Interviewer: The target is an SH3b domain-containing protein from Streptomycetaceae: MTDSITTRDTRDDGTQDTTATEAAVLALAAVSYPVVAQVNVRSGPGTSYAKVGTLAAGSMVTIGCQTPGQTVVGPLGTSNVWDRIGSGRYVSDTYVRTGSDGYVAPRC

The starting design is a 72-residue minibinder: NSNIPPEDRRIIAEMARRLLAGPGGRRTMRELRRRVEASGDPEAIRYFRRVLLADADEAAEAMRELLAYLEQ

How does it sit?

Designer: All structures here, and all effects on binding, are computed predictions rather than laboratory measurements. The binder's Leu19, Gly24, Met29, Leu52, Ala60 and Met63 gather around the target's Val73 to Thr78 stretch. Its Arg26 forms salt bridges with target Asp93 and Asp101, while its loop from Ala54 to Asp57 meets target Asn40, Arg42, Thr47, Val72 and Tyr95.

Interviewer: Substitutions always refer to the binder, and each step is judged against the incumbent, the best design so far. What about Ile12Met?

Designer: Ile12, in helix 1, has no steady target contact. Even so, predicted affinity decreases sharply, and no reliable pose emerges. The contacts don't explain this.

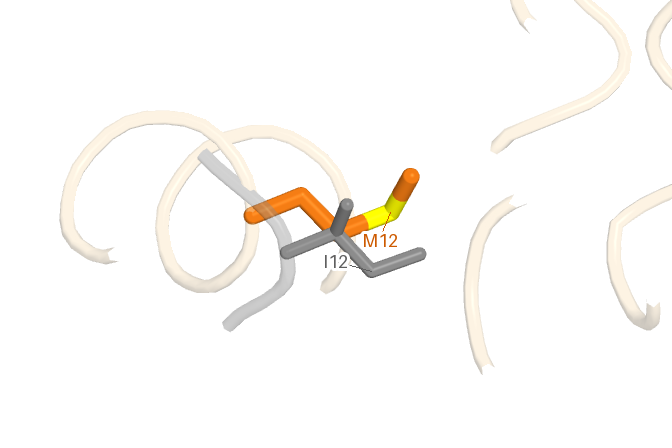
Ile12Met, with no target residue near enough to draw; close-ups show old side chains in gray, new ones in orange and target residues in blue. In every panel, a dashed line is a polar contact in that particular model; the discussion ignores those that don't recur across predictions.

Interviewer: And Gly25Asp + Ala59Ser + Ala60Arg?

Designer: Loop residue Gly25 grazes target Leu76, Gly77 and Asp101. In helix 4, Ala59 brushes target Val73 and Ala60 rests on it. The modelled interaction gets much weaker, with no dependable placement. Polar groups may suit that valine poorly, or the new aspartate may repel Asp101.

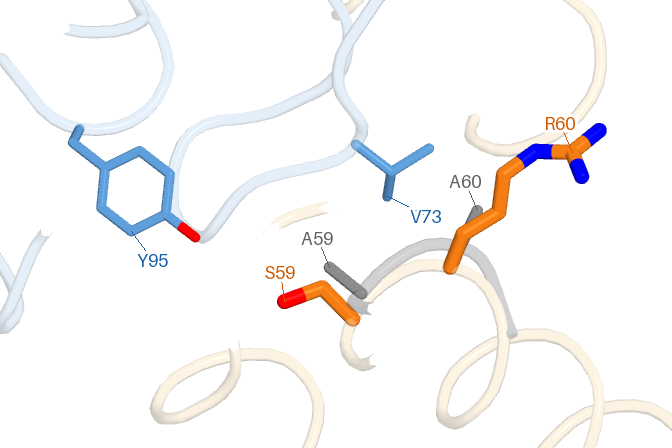
Ala60Arg and Ala59Ser, overlaid on the earlier pose, with target Val73 and Tyr95.

Interviewer: What does Met63Phe do?

Designer: Met63, also in helix 4, lies against target Val73. The substitution is predicted to be harmful, leaving the pose uncertain. A rigid ring may fit less easily than a flexible chain.

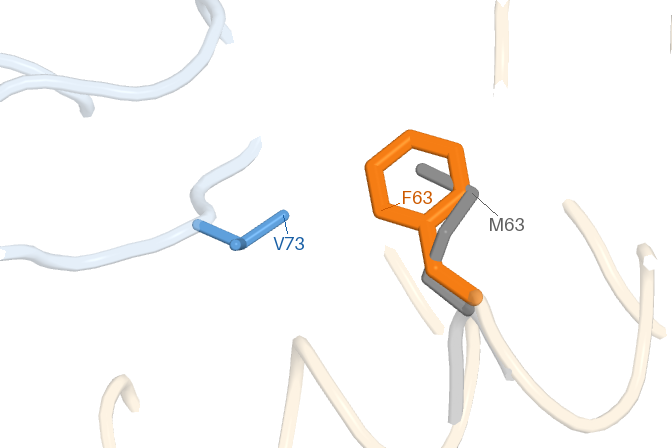
Met63Phe beside target Val73.

Interviewer: Next is Pro5Ser + Pro23Asp + Asp55Ser.

Designer: All are loop positions. Pro5 makes no lasting contact, Pro23 skims target Thr78 to Asn80, and Asp55 has a hydrogen bond to target Asn40 and a salt bridge to Arg42. The combination is predicted to destabilize the complex greatly, and no clear pose remains. Losing Asp55's interactions is one possible cause.

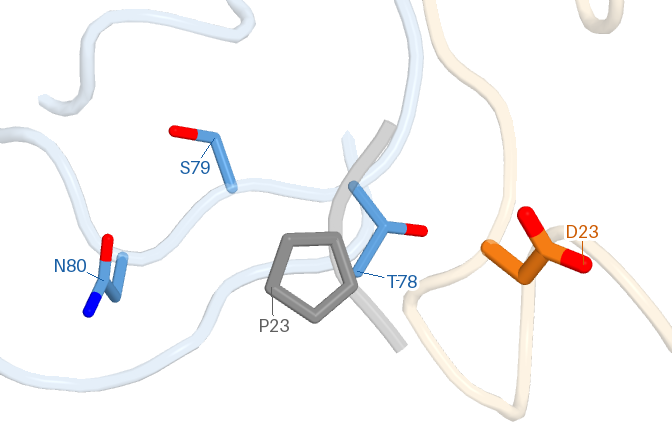
Pro23Asp, overlaid on the earlier pose, with target Thr78, Ser79 and Asn80.

Interviewer: How does Ala56Pro fare?

Designer: Ala56 sits in the loop before helix 4, touching target Val72. Predicted affinity decreases steeply. Proline restricts the backbone, but without a trustworthy pose the cause stays open.

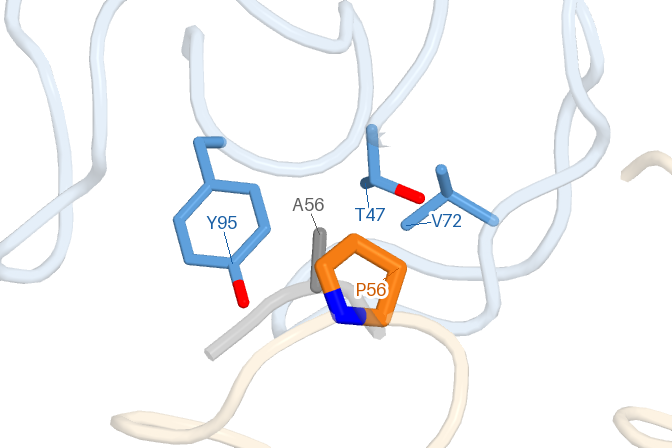
Ala56Pro with target Thr47, Val72 and Tyr95.

Interviewer: And Pro5Ser + Leu19Met + Ala56Pro?

Designer: Besides the changes at distant Pro5 and at Ala56 on target Val72, this replaces Leu19 in helix 1, which lies on target Gly77 and hydrogen-bonds to Thr78 through its backbone. The modelled interaction again gets far weaker, without a settled pose. These companions don't rescue the proline.

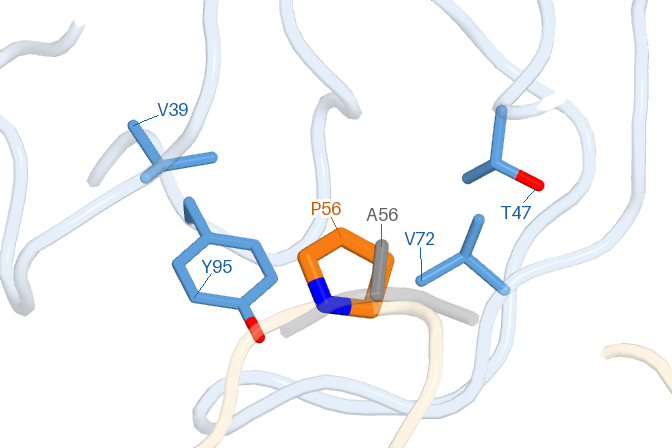
Ala56Pro with target Val39, Thr47, Val72 and Tyr95.

Interviewer: What about Arg26Leu + Asp55Trp + Ala56Leu?

Designer: Arg26, in helix 2, adds to its salt bridges by leaning on target Leu76 and hydrogen-bonding to the backbone of Asp93, Val96 and Ser100. Asp55 holds target Asn40 and Arg42, and Ala56 meets Val72. The step is predicted to be very harmful, with no credible pose. Leucine cannot reproduce arginine's polar network, though the bulkier loop could also be responsible.

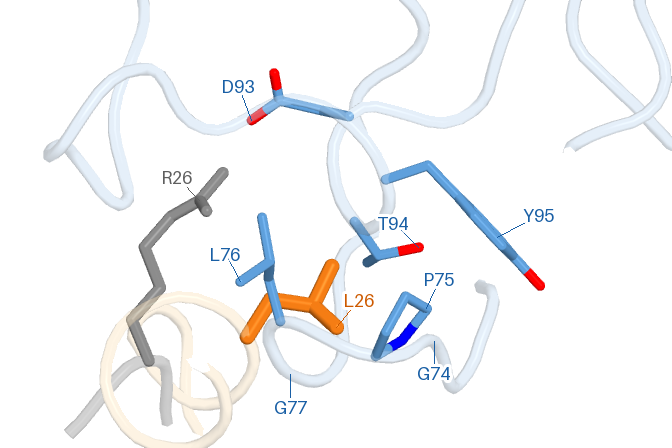
Arg26Leu, overlaid on the earlier pose, with target Gly74 to Gly77 and Asp93 to Tyr95.

Interviewer: Then comes Ile12Met + Pro23Val + Ala56Pro.

Designer: Ile12 is off the interface, Pro23 only skims target Thr78 to Asn80, and Ala56 touches Val72. Predicted affinity increases, and this becomes the incumbent. Pro56 nestles among target Val39, Thr47, Val72 and Tyr95, while Met12 and Val23 make no steady contact. The binder's Arg26 gains a hydrogen bond to Thr98 and its Asp57 a salt bridge to Arg42, although Ala60 eases off Val73.

Proline's ring plausibly suits that largely nonpolar patch. Yet Ala56Pro and Ile12Met were each predicted to be harmful alone, so the credit belongs to the combination.

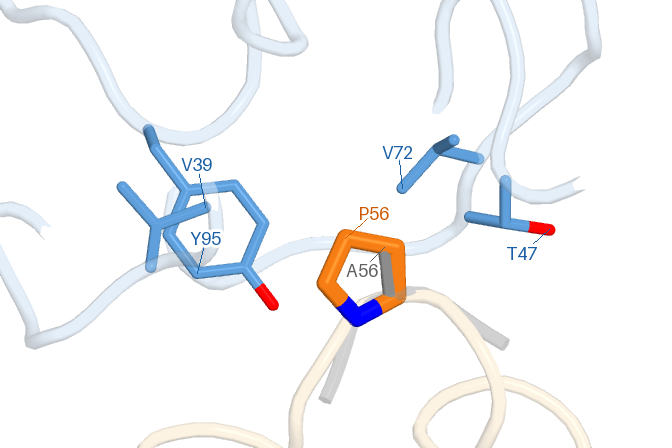
Ala56Pro with target Val39, Thr47, Val72 and Tyr95.

Interviewer: On that background, what does Leu19Met do?

Designer: Leu19 covers target Gly77, with its backbone bonded to Thr78. The modelled interaction gets much weaker. Methionine keeps those contacts and also packs against Thr78, and binder Ala60 returns to Val73. However, Ala59 loses its contact with Val73, and Asp55 its salt bridge to Arg42. The longer side chain may shift the whole binder.

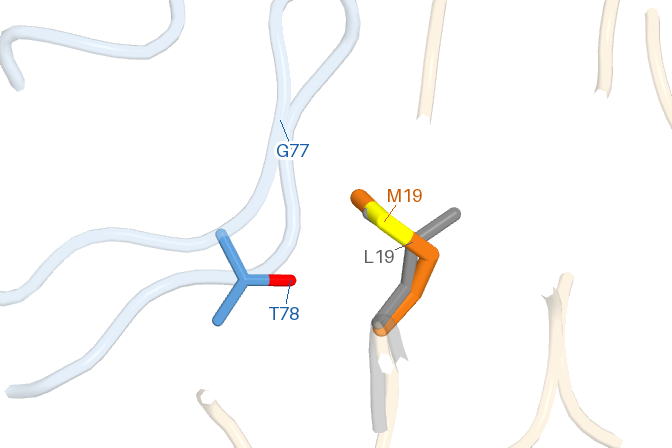
Leu19Met with target Gly77 and Thr78.

Interviewer: And Ala54Ile?

Designer: Loop residue Ala54 hydrogen-bonds through its backbone to target Tyr95. Isoleucine is predicted to destabilize the complex severely, and the pose becomes unreliable. Its branched bulk may crowd a loop that must approach closely.

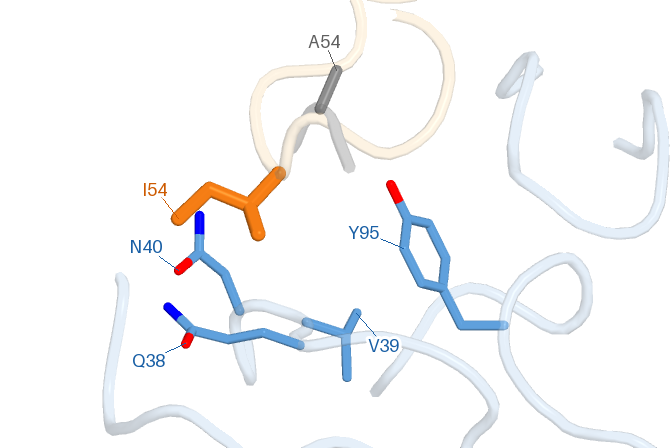
Ala54Ile with target Gln38, Val39, Asn40 and Tyr95.

Interviewer: What happens with Asp57Ser?

Designer: Asp57, in the same loop, forms a salt bridge with target Arg42 and both touches and hydrogen-bonds to Thr47. The substitution is predicted to be harmless but no advance, so the incumbent stays. Serine keeps only the packing on Thr47, suggesting those polar links add little.

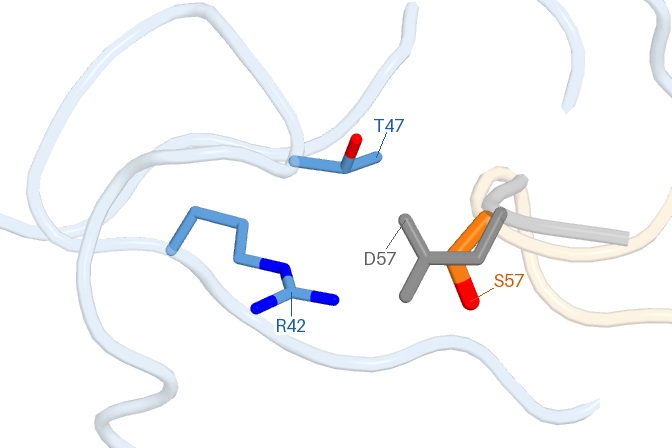
Asp57Ser with target Arg42 and Thr47.

Interviewer: And Asp55Ser by itself?

Designer: Asp55 engages target Asn40 and Arg42. Predicted affinity decreases drastically, with no convincing pose. Serine may be too short to hold onto the strand around Asn40.

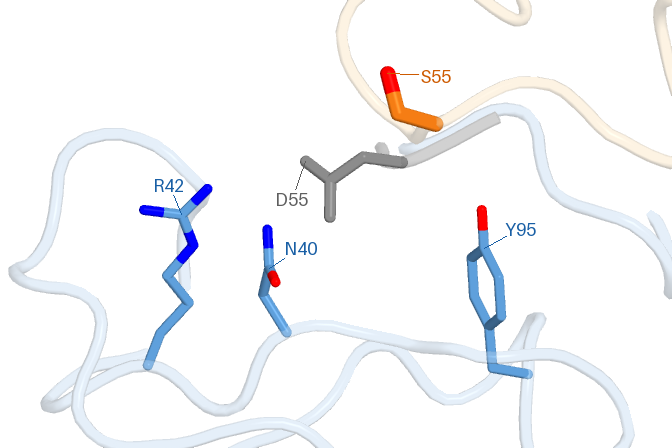
Asp55Ser with target Asn40, Arg42 and Tyr95.

Interviewer: How about Pro56Lys?

Designer: Pro56 occupies the patch of target Val39, Thr47, Val72 and Tyr95. Lysine is predicted to be very harmful, and the binder has no assured placement. A long, charged chain probably suits that patch poorly, and the loop loses proline's stiffness.

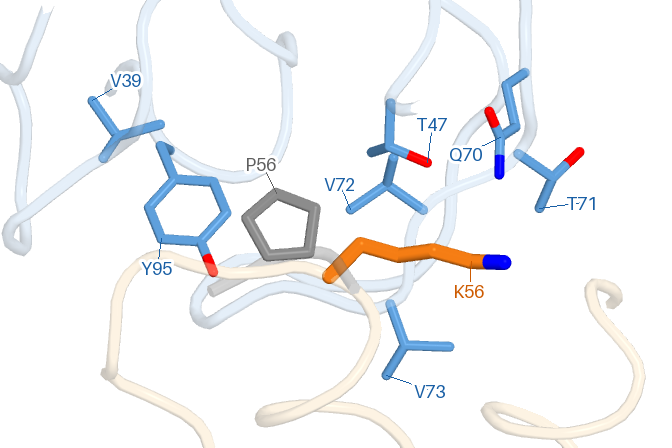
Pro56Lys with target Val39, Thr47, Gln70 to Val73 and Tyr95.

Interviewer: Next, Met29Glu + Asp55Asn + Ala59Leu.

Designer: Met29, in helix 2, covers target Pro75, Leu76 and Gly77. Asp55 engages Asn40 and Arg42, and Ala59 rests on Val73. The modelled interaction gets far weaker, and no firm pose appears. Burying glutamate against a nonpolar surface is likely costly, but the effects can't be separated.

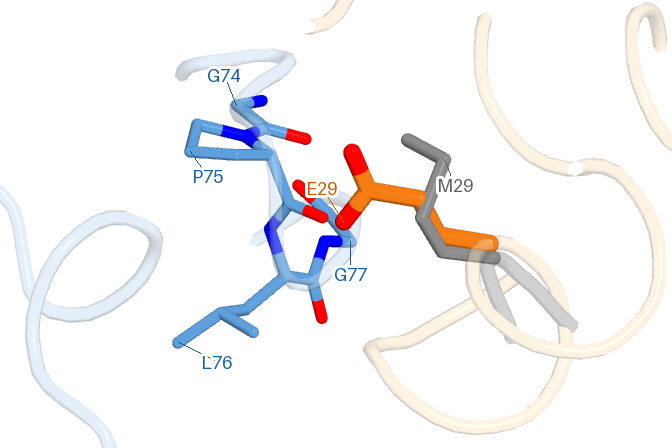
Met29Glu, overlaid on the earlier pose, with target Gly74 to Gly77.

Interviewer: What does Ala60Ser do?

Designer: In the incumbent, Ala60 only brushes target Val73. The substitution is predicted to destabilize the complex greatly. Serine brushes Val73 too, but binder Asp55 loses its salt bridge to Arg42. A hydroxyl may be unwelcome beside the valine, though the contacts hardly explain so large an effect.

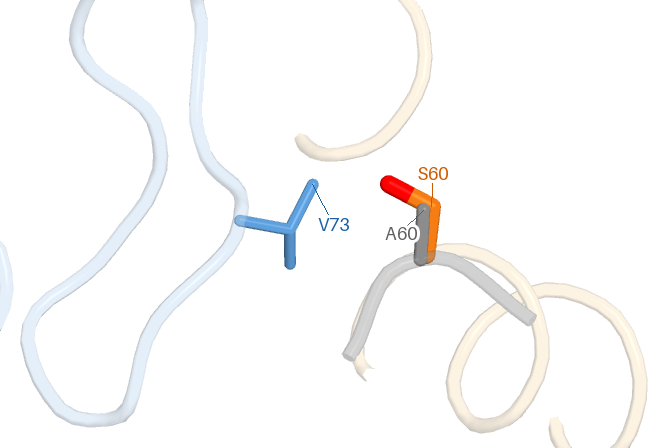
Ala60Ser beside target Val73.

Interviewer: And Leu19Ile + Asp55Arg + Met63Leu?

Designer: Leu19 meets target Gly77 and Thr78, Asp55 meets Asn40 and Arg42, and Met63 meets Val73. Predicted affinity decreases heavily, leaving the pose undefined. The new arginine could repel target Arg42, and either hydrophobic swap could disturb the fit.

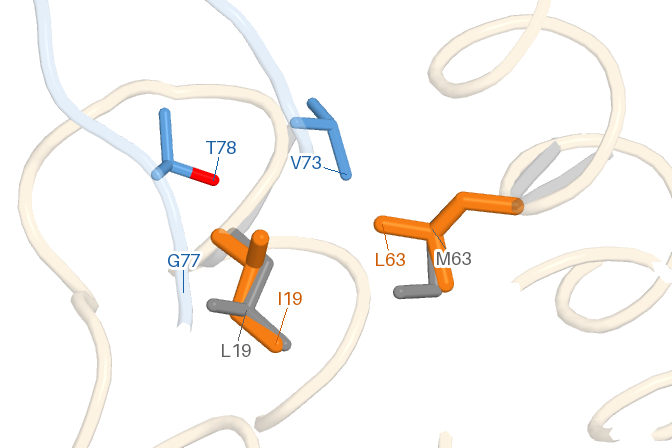
Leu19Ile and Met63Leu, overlaid on the earlier pose, with target Val73, Gly77 and Thr78.

Interviewer: What about Ala62Arg?

Designer: Ala62, in helix 4, has no steady contact with the target. Arginine is predicted to be helpful, and it joins the incumbent. It makes no lasting contact either, so the interface offers no direct explanation.

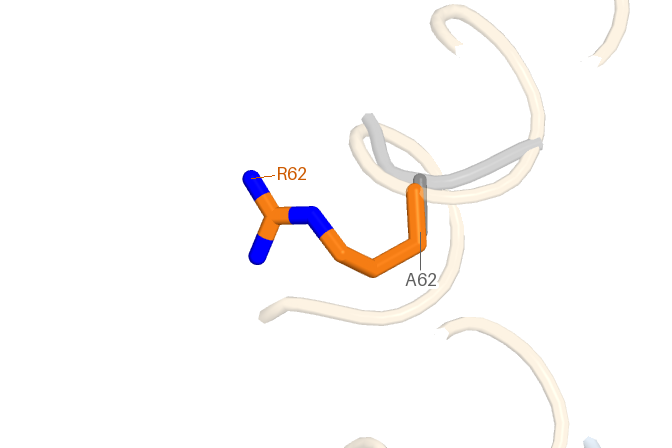
Ala62Arg, with no target residue near enough to draw.

Interviewer: And Asp55Gln?

Designer: Asp55 now packs against target Asn40, hydrogen-bonds to its side chain and backbone, and pairs with Arg42. The modelled interaction gets much stronger, giving a new incumbent. Gln55 hydrogen-bonds to the backbone of target Gln38 and Asn40 and lies against Val39 and Asn40. Binder Ala60 settles back onto Val73, while neither position 55 nor Asp57 keeps a salt bridge to Arg42.

So negative charge is dispensable here. Glutamine's amide can both donate and accept hydrogen bonds, and it probably reaches backbone groups that the shorter serine and asparagine cannot.

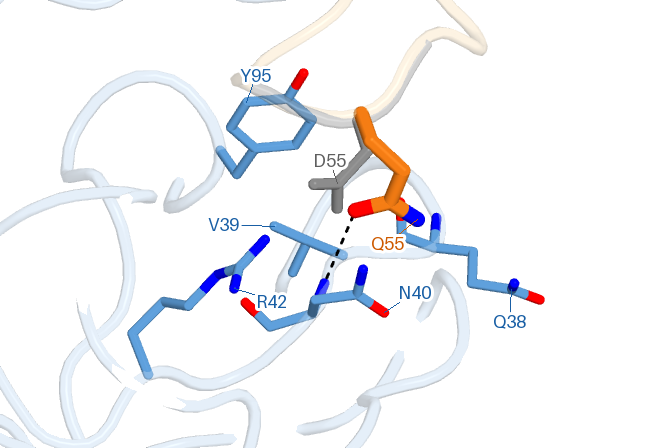
Asp55Gln with target Gln38, Val39, Asn40, Arg42 and Tyr95.

Interviewer: How does Ala59Leu fare alone?

Designer: Ala59 sits against target Val73. Predicted affinity decreases, so the incumbent stands. Leucine extends to target Gly74 and Pro75 as well, but binder Met63 loses Val73. The added bulk seems to displace a useful neighbor.

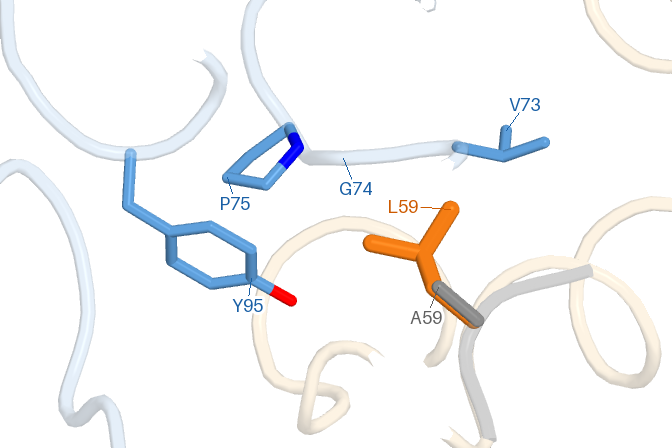
Ala59Leu with target Val73, Gly74, Pro75 and Tyr95.

Interviewer: Which design comes out best overall?

Designer: The one carrying Ile12Met + Pro23Val + Asp55Gln + Ala56Pro + Ala62Arg, with a confidently modelled interface and predicted affinity far above the start: NSNIPPEDRRIMAEMARRLLAGVGGRRTMRELRRRVEASGDPEAIRYFRRVLLAQPDEAAERMRELLAYLEQ

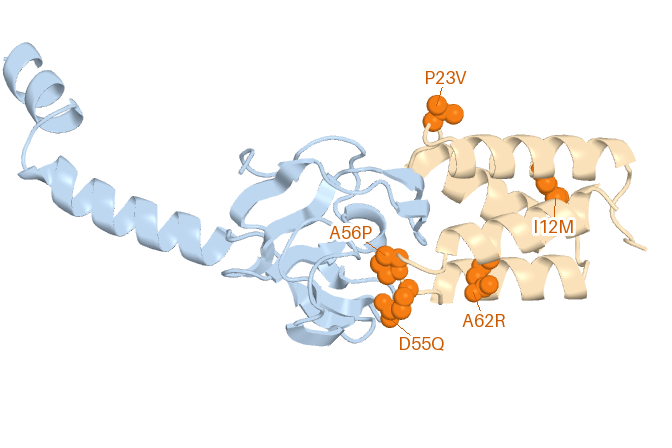
The final complex, with the target in pale blue, the binder in pale orange and side chains that differ from the start as orange spheres.

Interviewer: What does this target want from a binder?

Designer: The predictions favor close nonpolar cover of target Val73 to Gly77: leucine at binder position 19, methionine at 63, and small alanines at 59 and 60. Met29 and Leu52 complete that cover, and Arg26 anchors the binder at target Asp93 and Asp101, though none of these was changed alone. Backbone hydrogen bonds tie binder Leu19 and Gly24 to Thr78.

In the binder's loop, they favor a small Ala54 by target Tyr95, glutamine at 55 for the backbone of Gln38 and Asn40, and proline at 56 against Val39, Val72 and Tyr95, provided it comes with Met12 and Val23. Arg62 is predicted to help indirectly, position 57 tolerates serine, and salt bridges to target Arg42 appear optional. They disfavor extra bulk at 54, 59 and 63, methionine at 19, serine at 55 or 60, and lysine at 56.